The binder covered a mostly helical surface of its target, a nuclear transport factor 2 family protein from Pseudomonadota, along with neighbouring strands and loops.

Target sequence: MPINVLAVAEQFSAAITSLDADAVAQLYTDDLVVQSNASNDTQTKDQNIAMLRVIFGIESEHGYHDIERIPTPDGFVQIHTFKPVFTDGSSGGEARVCMVAQVRDGKICRLREFLDGAQVGVFWSRVAEASKSA

Starting nanobody (VHH) sequence: QVQLQESGGGLVQPGGSLRLSCSASGSIDENTVLGWYRQALGKQRELVANISFAGTTYYIDSVKGRFTISRDNAKNMVYLQMNSLKPEDTAVYFCNAGEYSGNNWRNAPHYWGQGTQVTVSS

The predicted pose of the binder on its target:
Amino acid sequence: MPINVLAVAEQFSAAITSLDADAVAQLYTDDLVVQSNASNDTQTKDQNIAMLRVIFGIESEHGYHDIERIPTPDGFVQIHTFKPVFTDGSSGGEARVCMVAQVRDGKICRLREFLDGAQVGVFWSRVAEASKSA
Amino acid sequence: QVQLQESGGGLVQPGGSLRLSCSASGSIDENTVLGWYRQALGKQRELVANISFAGTTYYIDSVKGRFTISRDNAKNMVYLQMNSLKPEDTAVYFCNAGEYSGNNWRNAPHYWGQGTQVTVSS
């Protein structure tokens, strides 16, 4: 039975925008690797979920907009506009994001994100500050 | 790898205004968040405002509507316009550069100026 990789993409985006880290974790393989374009460092599943719990704790909206999806032989590419809003109503910026995902057994096993770091520095500064309080 | 130099502090009466300036040099790029922190006597240093390279700003509640942060990316300058100053704004104000990229947010490097005193008193 073929895996509907676009359904996985839709489930992932729904979990993220519901601010539900447990739902996101269910969509990851145990050996997940996450990378972003600003760093050669990788995240494990546990590291990514820990980061998302901090992020979701300070957001009222994660804010994926204008979503485009392209299936690939082993996953999907998703392009969207990221516009987070914090619980105090302030903006976390606006960035165009490209995610390249590999899917195995209906779950994401690799995720690479590409975005312009100039647009999200305040977002990361707020996340970093929130993690000190946790 | 980032050097910061503040100016513009001083003594002002309540209700007055000051404008702080900071020159940043060294390894400044699109991931550099510039900002201002302050430390009042006997208190911990606290963020006042910061600004991303693209111009997204954040202010703590106690200064919203009174303080305005801006940056000039061509000159690597960051400014804090402080209006309607109150005695509780009295502190040493520090320029800050934080370098945030992807996975480094927990350990993002921060660089600091030497600080400039702002005193609001009658």
């Amino acid at each position: 039975m073929p895996i509907n990789v676009l359904a996985v993409a839709e489930q992932f985006s729904a979990a993220i925008t519901s601010l539900d880290a447990d739902a996101v974790a269910q969509l990851y393989t145990d050996d997940l690797v996450v990378q972003s374009n600003a760093s050669n460092d990788t995240q494990t599943k546990d590291q990514n979920i820990a980061m998302l719990r901090v992020i979701f704790g300070i957001e009222s909206e994660h804010g994926y907009h204008d979503i485009e999806r392209i299936p690939t032989p082993d996953g999907f590419v998703q392009i969207h506009t990221f516009k987070p809003v914090f619980t105090d109503g302030s903006s976390g910026g606006e960035a165009r994001v490209c995610m390249v995902a590999q899917v195995r057994d209906g779950k994401i096993c690799r995720l690479r994100e590409f975005l312009d770091g100039a647009q999200v520095g305040v977002f990361w500064s707020r996340v970093a500050e929130a993690s000190k309080s946790a | 790898q980032v050097q910061l130099q503040e100016s513009g502090g001083g003594l002002v009466q309540p209700g007055g205004s000051l404008r702080l300036s900071c020159s940043a040099s060294g390894s400044i790029d699109e991931n550099t968040v510039l900002g201002w922190y302050r430390q009042a006597l006997g208190k911990q240093r606290e963020l006042v405002a910061n600004i991303s390279f693209a111009g997204t700003t954040y202010y703590i509640d106690s200064v919203k509507g009174r303080f305005t942060i801006s940056r000039d990316n061509a000159k690597n300058m960051v400014y804090l316009q402080m209006n309607s100053l109150k005695p509780e704004d009295t502190a040493v104000y520090f320029c800050n550069a934080g370098e945030y990229s992807g996975n480094n947010w927990r350990n993002a490097p921060h660089y600091w100026g030497q600080g400039t005193q702002v005193t609001v008193s009658s």

All structures and binding effects described here were predicted by computation, and none was measured. Numbering runs sequentially along each chain, without an antibody scheme. Initially, the binder's CDR1 and CDR2 lay mainly against target residues Ala118 to Arg126, while CDR3 reached from target Trp124 across to Met51 and the loop around Ser39. Each candidate was built on, and compared with, the best design so far.

The run began with p.Ser101Asp in CDR3, where the serine rested against target Ala38. Predicted affinity was essentially unchanged, and the starting design was retained. The aspartate only grazed target Ala38 and Ser39, apparently finding no partner for its charge.

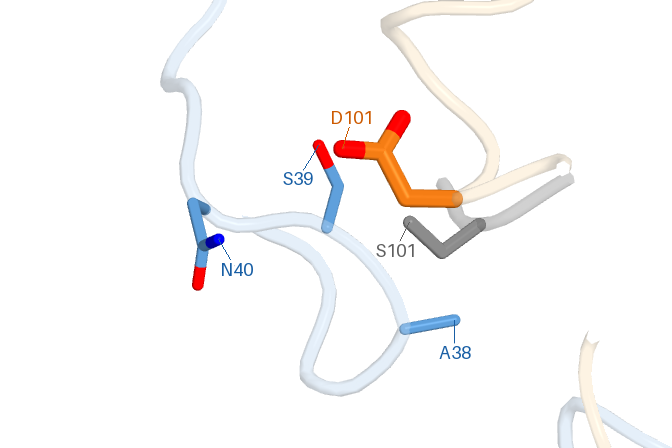
The p.Ser101Asp site near target Ala38, Ser39 and Asn40, with the old side chain gray, the new one orange and target residues blue. Throughout, dashed lines are the polar contacts of just the one model drawn; only those that persist from model to model count as bonds in the text.

Next came p.Phe53Met/p.Thr56Phe/p.Tyr58Phe/p.Asn103Gln. In CDR2, Phe53 had touched target Ala118, Thr56 target Gly93 and Val122, and Tyr58 target Arg126; Asn103 in CDR3 had met target Ser39 and Gln43 and hydrogen-bonded to the Asp41 backbone. The combination was expected to reduce affinity and was dropped. Met53 and Phe58 kept their partners, Phe56 traded target Val122 for Glu94 and Gln119, and Gln103 bonded to the target Val34 backbone instead. No single substitution could be blamed.

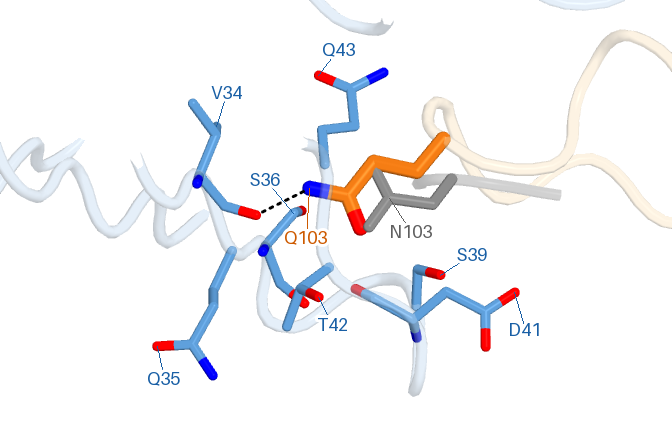
The p.Asn103Gln site with target Val34, Ser39, Asp41 and Gln43.

In p.Gly102His, the replaced CDR3 glycine had only brushed target Ser36, Ala38 and Trp124. Predicted affinity increased, making this the best design so far. His102 packed against target Ser36, Gln43, Met51 and Trp124, and its ring probably filled space that glycine had left empty.

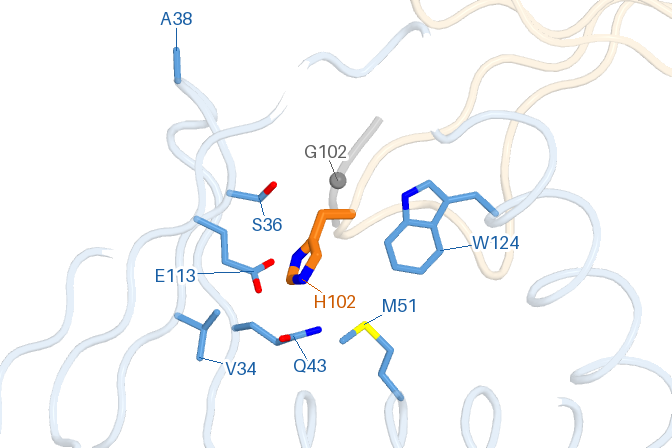
The p.Gly102His site among target Ser36, Gln43, Met51 and Trp124.

The candidate p.Asp29Asn/p.Tyr100Arg/p.His102Gly/p.Asn103Gly removed that histidine, Tyr100's packing on target Trp124 and Ser125, and Asn103's hold on target Asp41; Asp29 in CDR1 had no consistent partner. Predicted affinity fell sharply, and no reliable binding mode emerged. Altering so much of CDR3's contact surface was the likely cause, though the individual effects were inseparable.

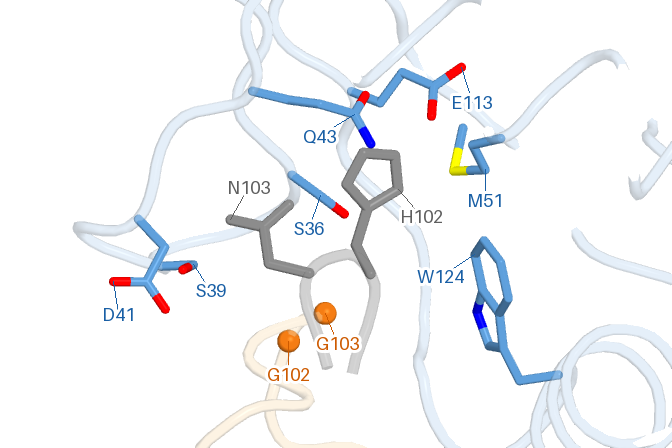
The p.His102Gly/p.Asn103Gly sites overlaid on the earlier pose, near target Asp41, Gln43, Met51 and Trp124.

Alone, p.Asn103Leu replaced the side chain that hydrogen-bonded to the target Asp41 backbone. This was expected to reduce affinity greatly. Leucine lay against target Gln35, Ser36, Ser39 and Asp41 to Gln43, but the binder shifted, and its Asn50 lost a hydrogen bond to target Ser125. This polar patch seemed a poor home for a hydrocarbon side chain.

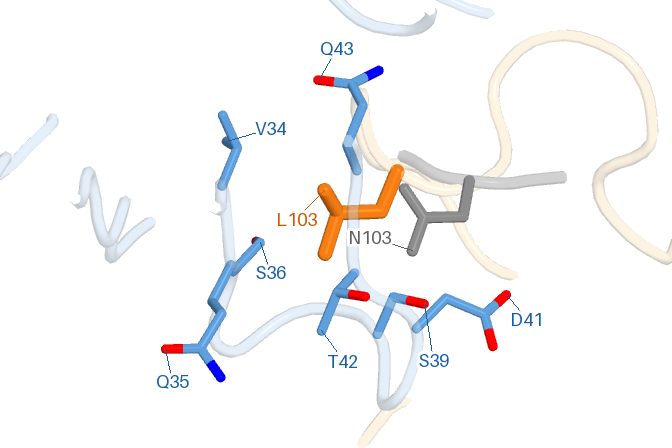
The p.Asn103Leu site with target Ser36, Ser39, Asp41 and Gln43.

With p.Tyr58Gln, the change fell on the CDR2 ring lying against target Arg126. A large decrease in predicted affinity followed. Glutamine still touched Arg126, so the contact partners alone did not explain it; an aromatic face may simply suit arginine's flat, charged group better.

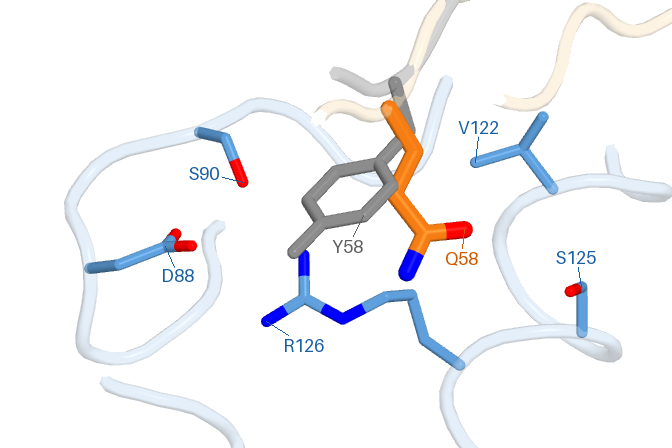
The p.Tyr58Gln site with target Val122, Ser125 and Arg126.

The substitution p.Phe53Tyr added a hydroxyl to the ring packed on target Ala118. Predicted affinity stayed about level, and the phenylalanine was kept. Tyrosine made the same contact, its hydroxyl apparently contributing nothing.

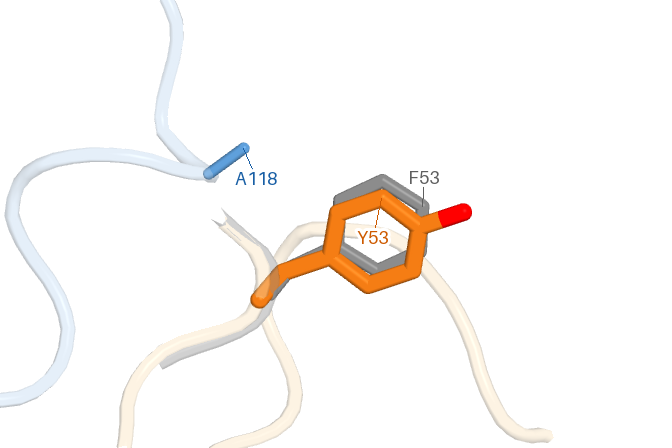
The p.Phe53Tyr site beside target Ala118.

In CDR1, p.Val33His replaced a valine sitting against target Gly121. Predicted affinity dropped steeply, and the binder could not be placed with confidence. A glycine lets a partner approach the helix closely, and there was probably no room for a ring.

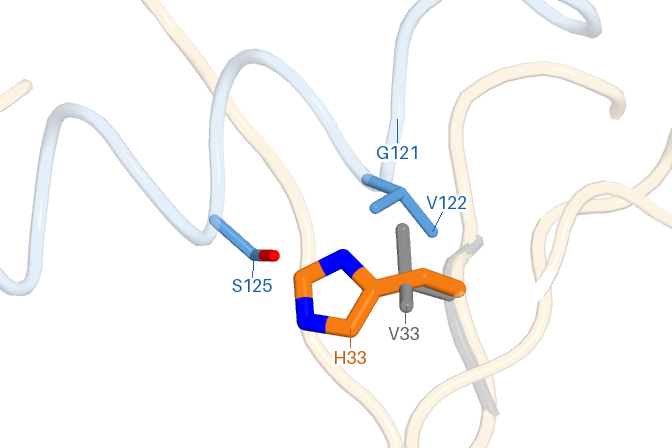
The p.Val33His site overlaid on the earlier pose, by target Gly121, Val122 and Ser125.

Then p.Asn50Leu altered the CDR2 residue that hydrogen-bonded to target Ser125. The exchange was expected to reduce affinity. Leucine only skimmed target Val122 and Ser125; although similar in size to asparagine, it could not make the bond, which plausibly accounted for the loss.

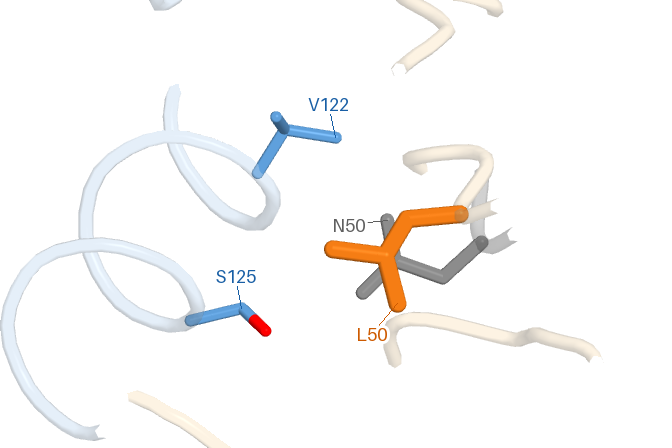
The p.Asn50Leu site facing target Val122 and Ser125.

The candidate p.Phe53Trp/p.Tyr100Arg/p.His102Gly/p.Ala108Leu changed the residues on target Ala118, on Trp124 and Ser125, and beside Met51, plus a CDR3 alanine with no lasting contact. Predicted affinity decreased greatly, with no dependable pose. An earlier candidate carrying Arg100 and Gly102 had fared similarly, casting suspicion on that pair without isolating it.

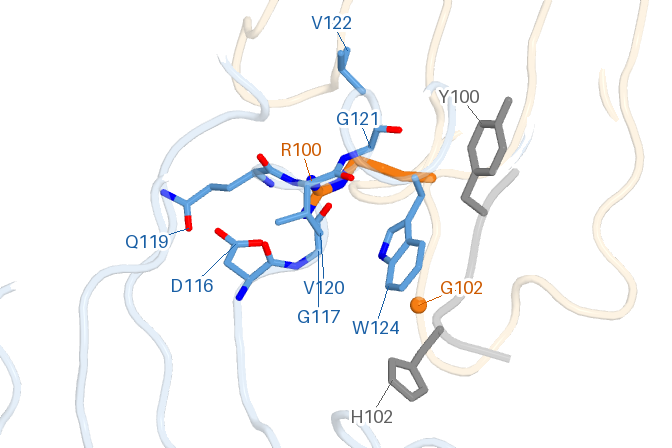
The p.Tyr100Arg/p.His102Gly sites overlaid on the earlier pose, with target Asp116, Gly121 and Trp124.

At p.Ser52Asp, the original CDR2 serine had made only glancing contact with target Ala118, Gly121 and Val122. The substitution was expected to enhance affinity and joined His102 in the best design so far. Asp52 packed against target Gly121 and Val122 and hydrogen-bonded to their backbone. Its carboxylate probably satisfied free amide groups near the start of the helix, a classic setting for aspartate.

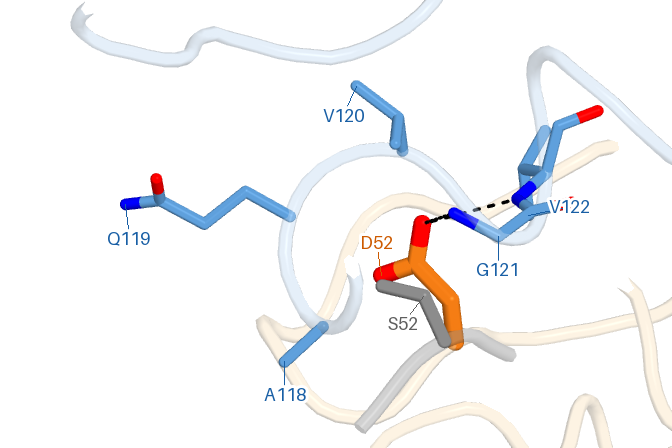
The p.Ser52Asp site beside target Ala118 to Val122.

Onto this went p.Asn31Thr/p.Tyr100His/p.Ser101Asp/p.His102Arg. Asn31 in CDR1 had grazed target Gly117 and Ala118, and Ser101 target Trp124. Tyr100 had packed on target Trp124, Ser125 and Ala128, and His102 on target Ser36, Gln43, Met51 and Trp124. Predicted affinity increased again, and the whole set was carried forward. Arg102 kept histidine's packing on Ser36, Met51 and Trp124, hydrogen-bonded to Gln43 and formed a salt bridge with target Glu113. His100 held Trp124 and Ser125, while Thr31 and Asp101 touched little or nothing. Elsewhere, binder Tyr58 reached target Phe86, and framework Lys64 paired with target Asp88, though binder Asp61 brought a like charge close. Arginine's reach to Glu113 was an attractive explanation, but it was never tested alone.

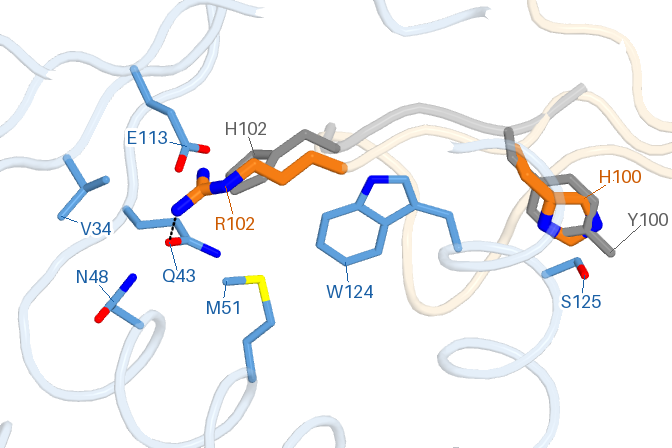
The p.Tyr100His/p.His102Arg sites with target Gln43, Met51, Glu113, Trp124 and Ser125.

The substitution p.Val33Ile added a carbon to the side chain against target Gly121. Predicted affinity decreased. Isoleucine kept the contact, but binder Ala54 lost its backbone hydrogen bond to target Ala118, suggesting that even a little extra bulk eased CDR2 away from the helix.

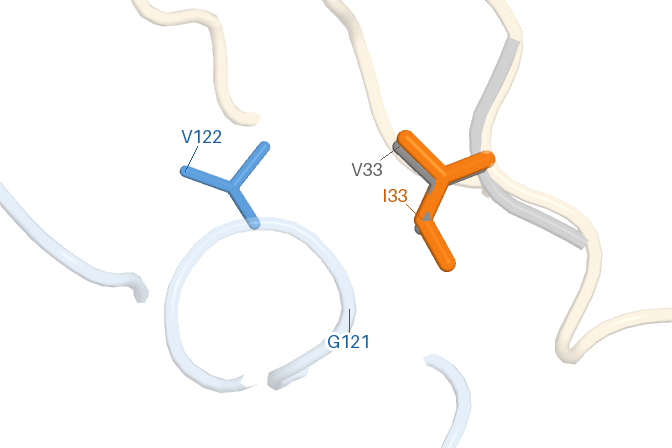
The p.Val33Ile site against target Gly121 and Val122.

Next, p.Asp52Gly/p.Arg102Asp/p.Trp105Tyr/p.Arg106Tyr changed Asp52, bonded to the target helix, and Arg102, paired with target Glu113. In CDR3, Trp105 had nestled among target Met51, Val54, Trp124, Val127 and Ser131, while Arg106 had brushed target Ala50, Ser131 and Lys132. The set was expected to reduce affinity severely and gave no trustworthy pose. Lost hydrogen bonds, an acid facing Glu113 and a smaller ring could all have contributed.

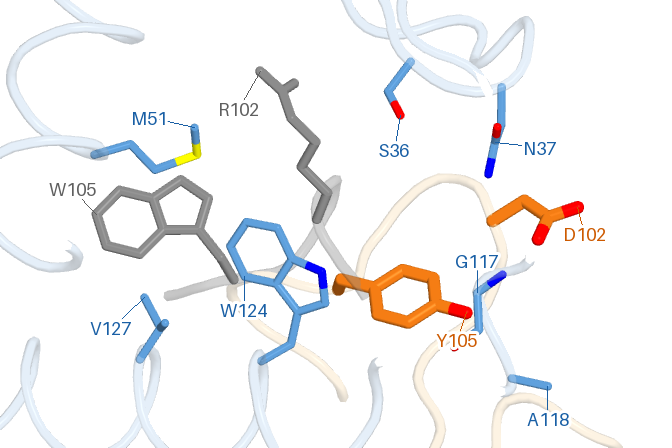
The p.Arg102Asp/p.Trp105Tyr sites overlaid on the earlier pose, with target Ser36, Met51, Trp124 and Val127.

With p.Tyr58Arg, the tyrosine being replaced now touched both target Phe86 and Arg126. Predicted affinity fell a long way, and the binding mode became uncertain. Like glutamine, arginine lacked the aromatic ring, and it would also have set a positive charge beside Arg126.

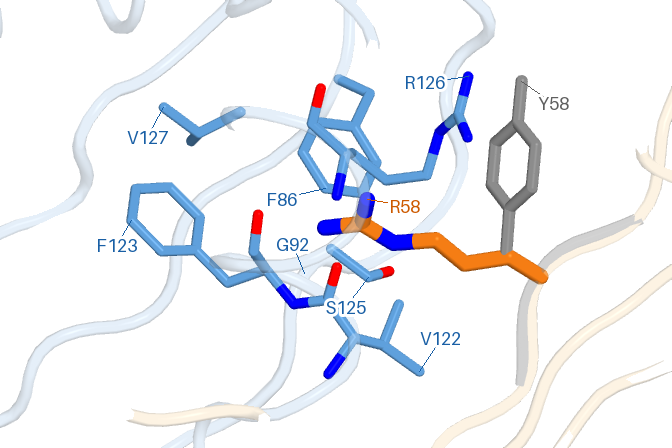
The p.Tyr58Arg site overlaid on the earlier pose, near target Phe86 and Arg126.

The candidate p.Asn50Phe revisited the hydrogen-bond partner of target Ser125. A large reduction in affinity was predicted, with no convincing placement of the binder. Phenylalanine could no more supply that bond than leucine could, and its bulk probably added crowding.

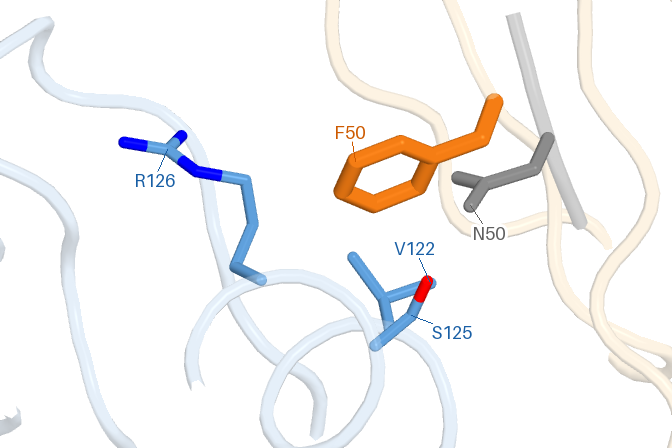
The p.Asn50Phe site with target Val122, Ser125 and Arg126.

In p.Asp101Val, the CDR3 aspartate had only lightly touched target Trp124. Predicted affinity decreased markedly. Valine found no stable partner, and the binder moved, separating its Tyr58 from target Phe86 and its Arg102 from target Ser36. Direct contacts at position 101 did not explain this; a branched, nonpolar residue may have disturbed a loop shape that serine and aspartate both allowed.

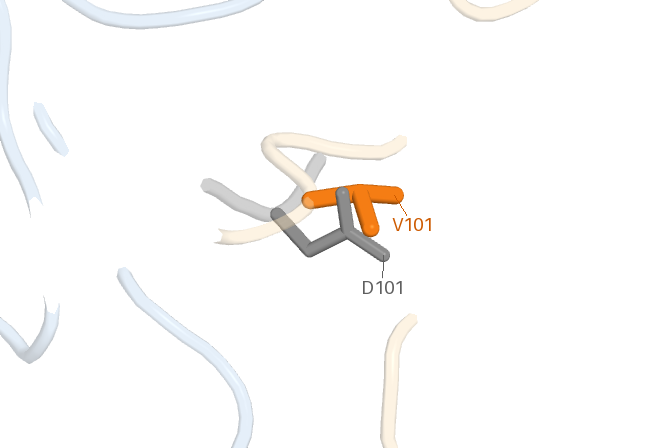
The p.Asp101Val site with the earlier binder overlaid on the new pose and no target residue near enough to draw.

The best design overall therefore carried p.Asn31Thr/p.Ser52Asp/p.Tyr100His/p.Ser101Asp/p.Gly102Arg relative to the start. Its predicted affinity was far higher, and its interface was modelled with confidence.

Final sequence: QVQLQESGGGLVQPGGSLRLSCSASGSIDETTVLGWYRQALGKQRELVANIDFAGTTYYIDSVKGRFTISRDNAKNMVYLQMNSLKPEDTAVYFCNAGEHDRNNWRNAPHYWGQGTQVTVSS

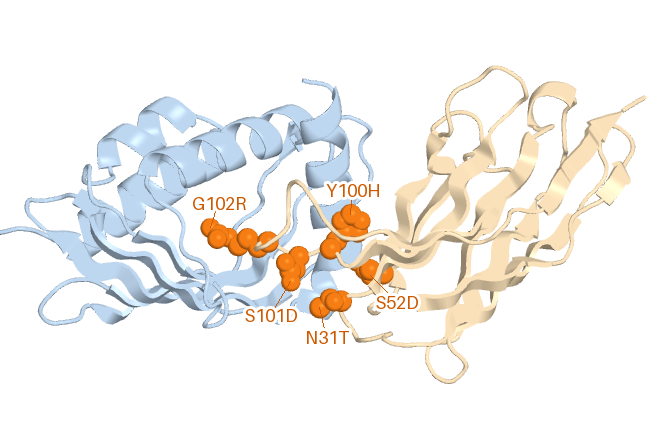
The final complex, with the target pale blue, the binder pale orange and side chains differing from the start as orange spheres.

The predictions favored a binder that fitted closely along the target helix from Ala118 onward. That meant valine and nothing larger at binder position 33 against Gly121, aspartate at 52 for the Gly121 and Val122 backbone, asparagine at 50 for Ser125, and an aromatic ring at 58 against Arg126. Either phenylalanine or tyrosine served at 53.

In CDR3, they favored a substantial side chain at 102 between target Met51 and Trp124: histidine, or, within a combined change, arginine reaching Glu113. Tyrosine or histidine at 100 and tryptophan at 105 supplied further packing around Trp124, although neither position was varied alone. Asparagine suited 103 beside the polar Ser39 loop, and serine or aspartate suited 101. The changes to avoid were extra bulk at 33, nonpolar replacements at 50, 101 or 103, and loss of the ring at 58.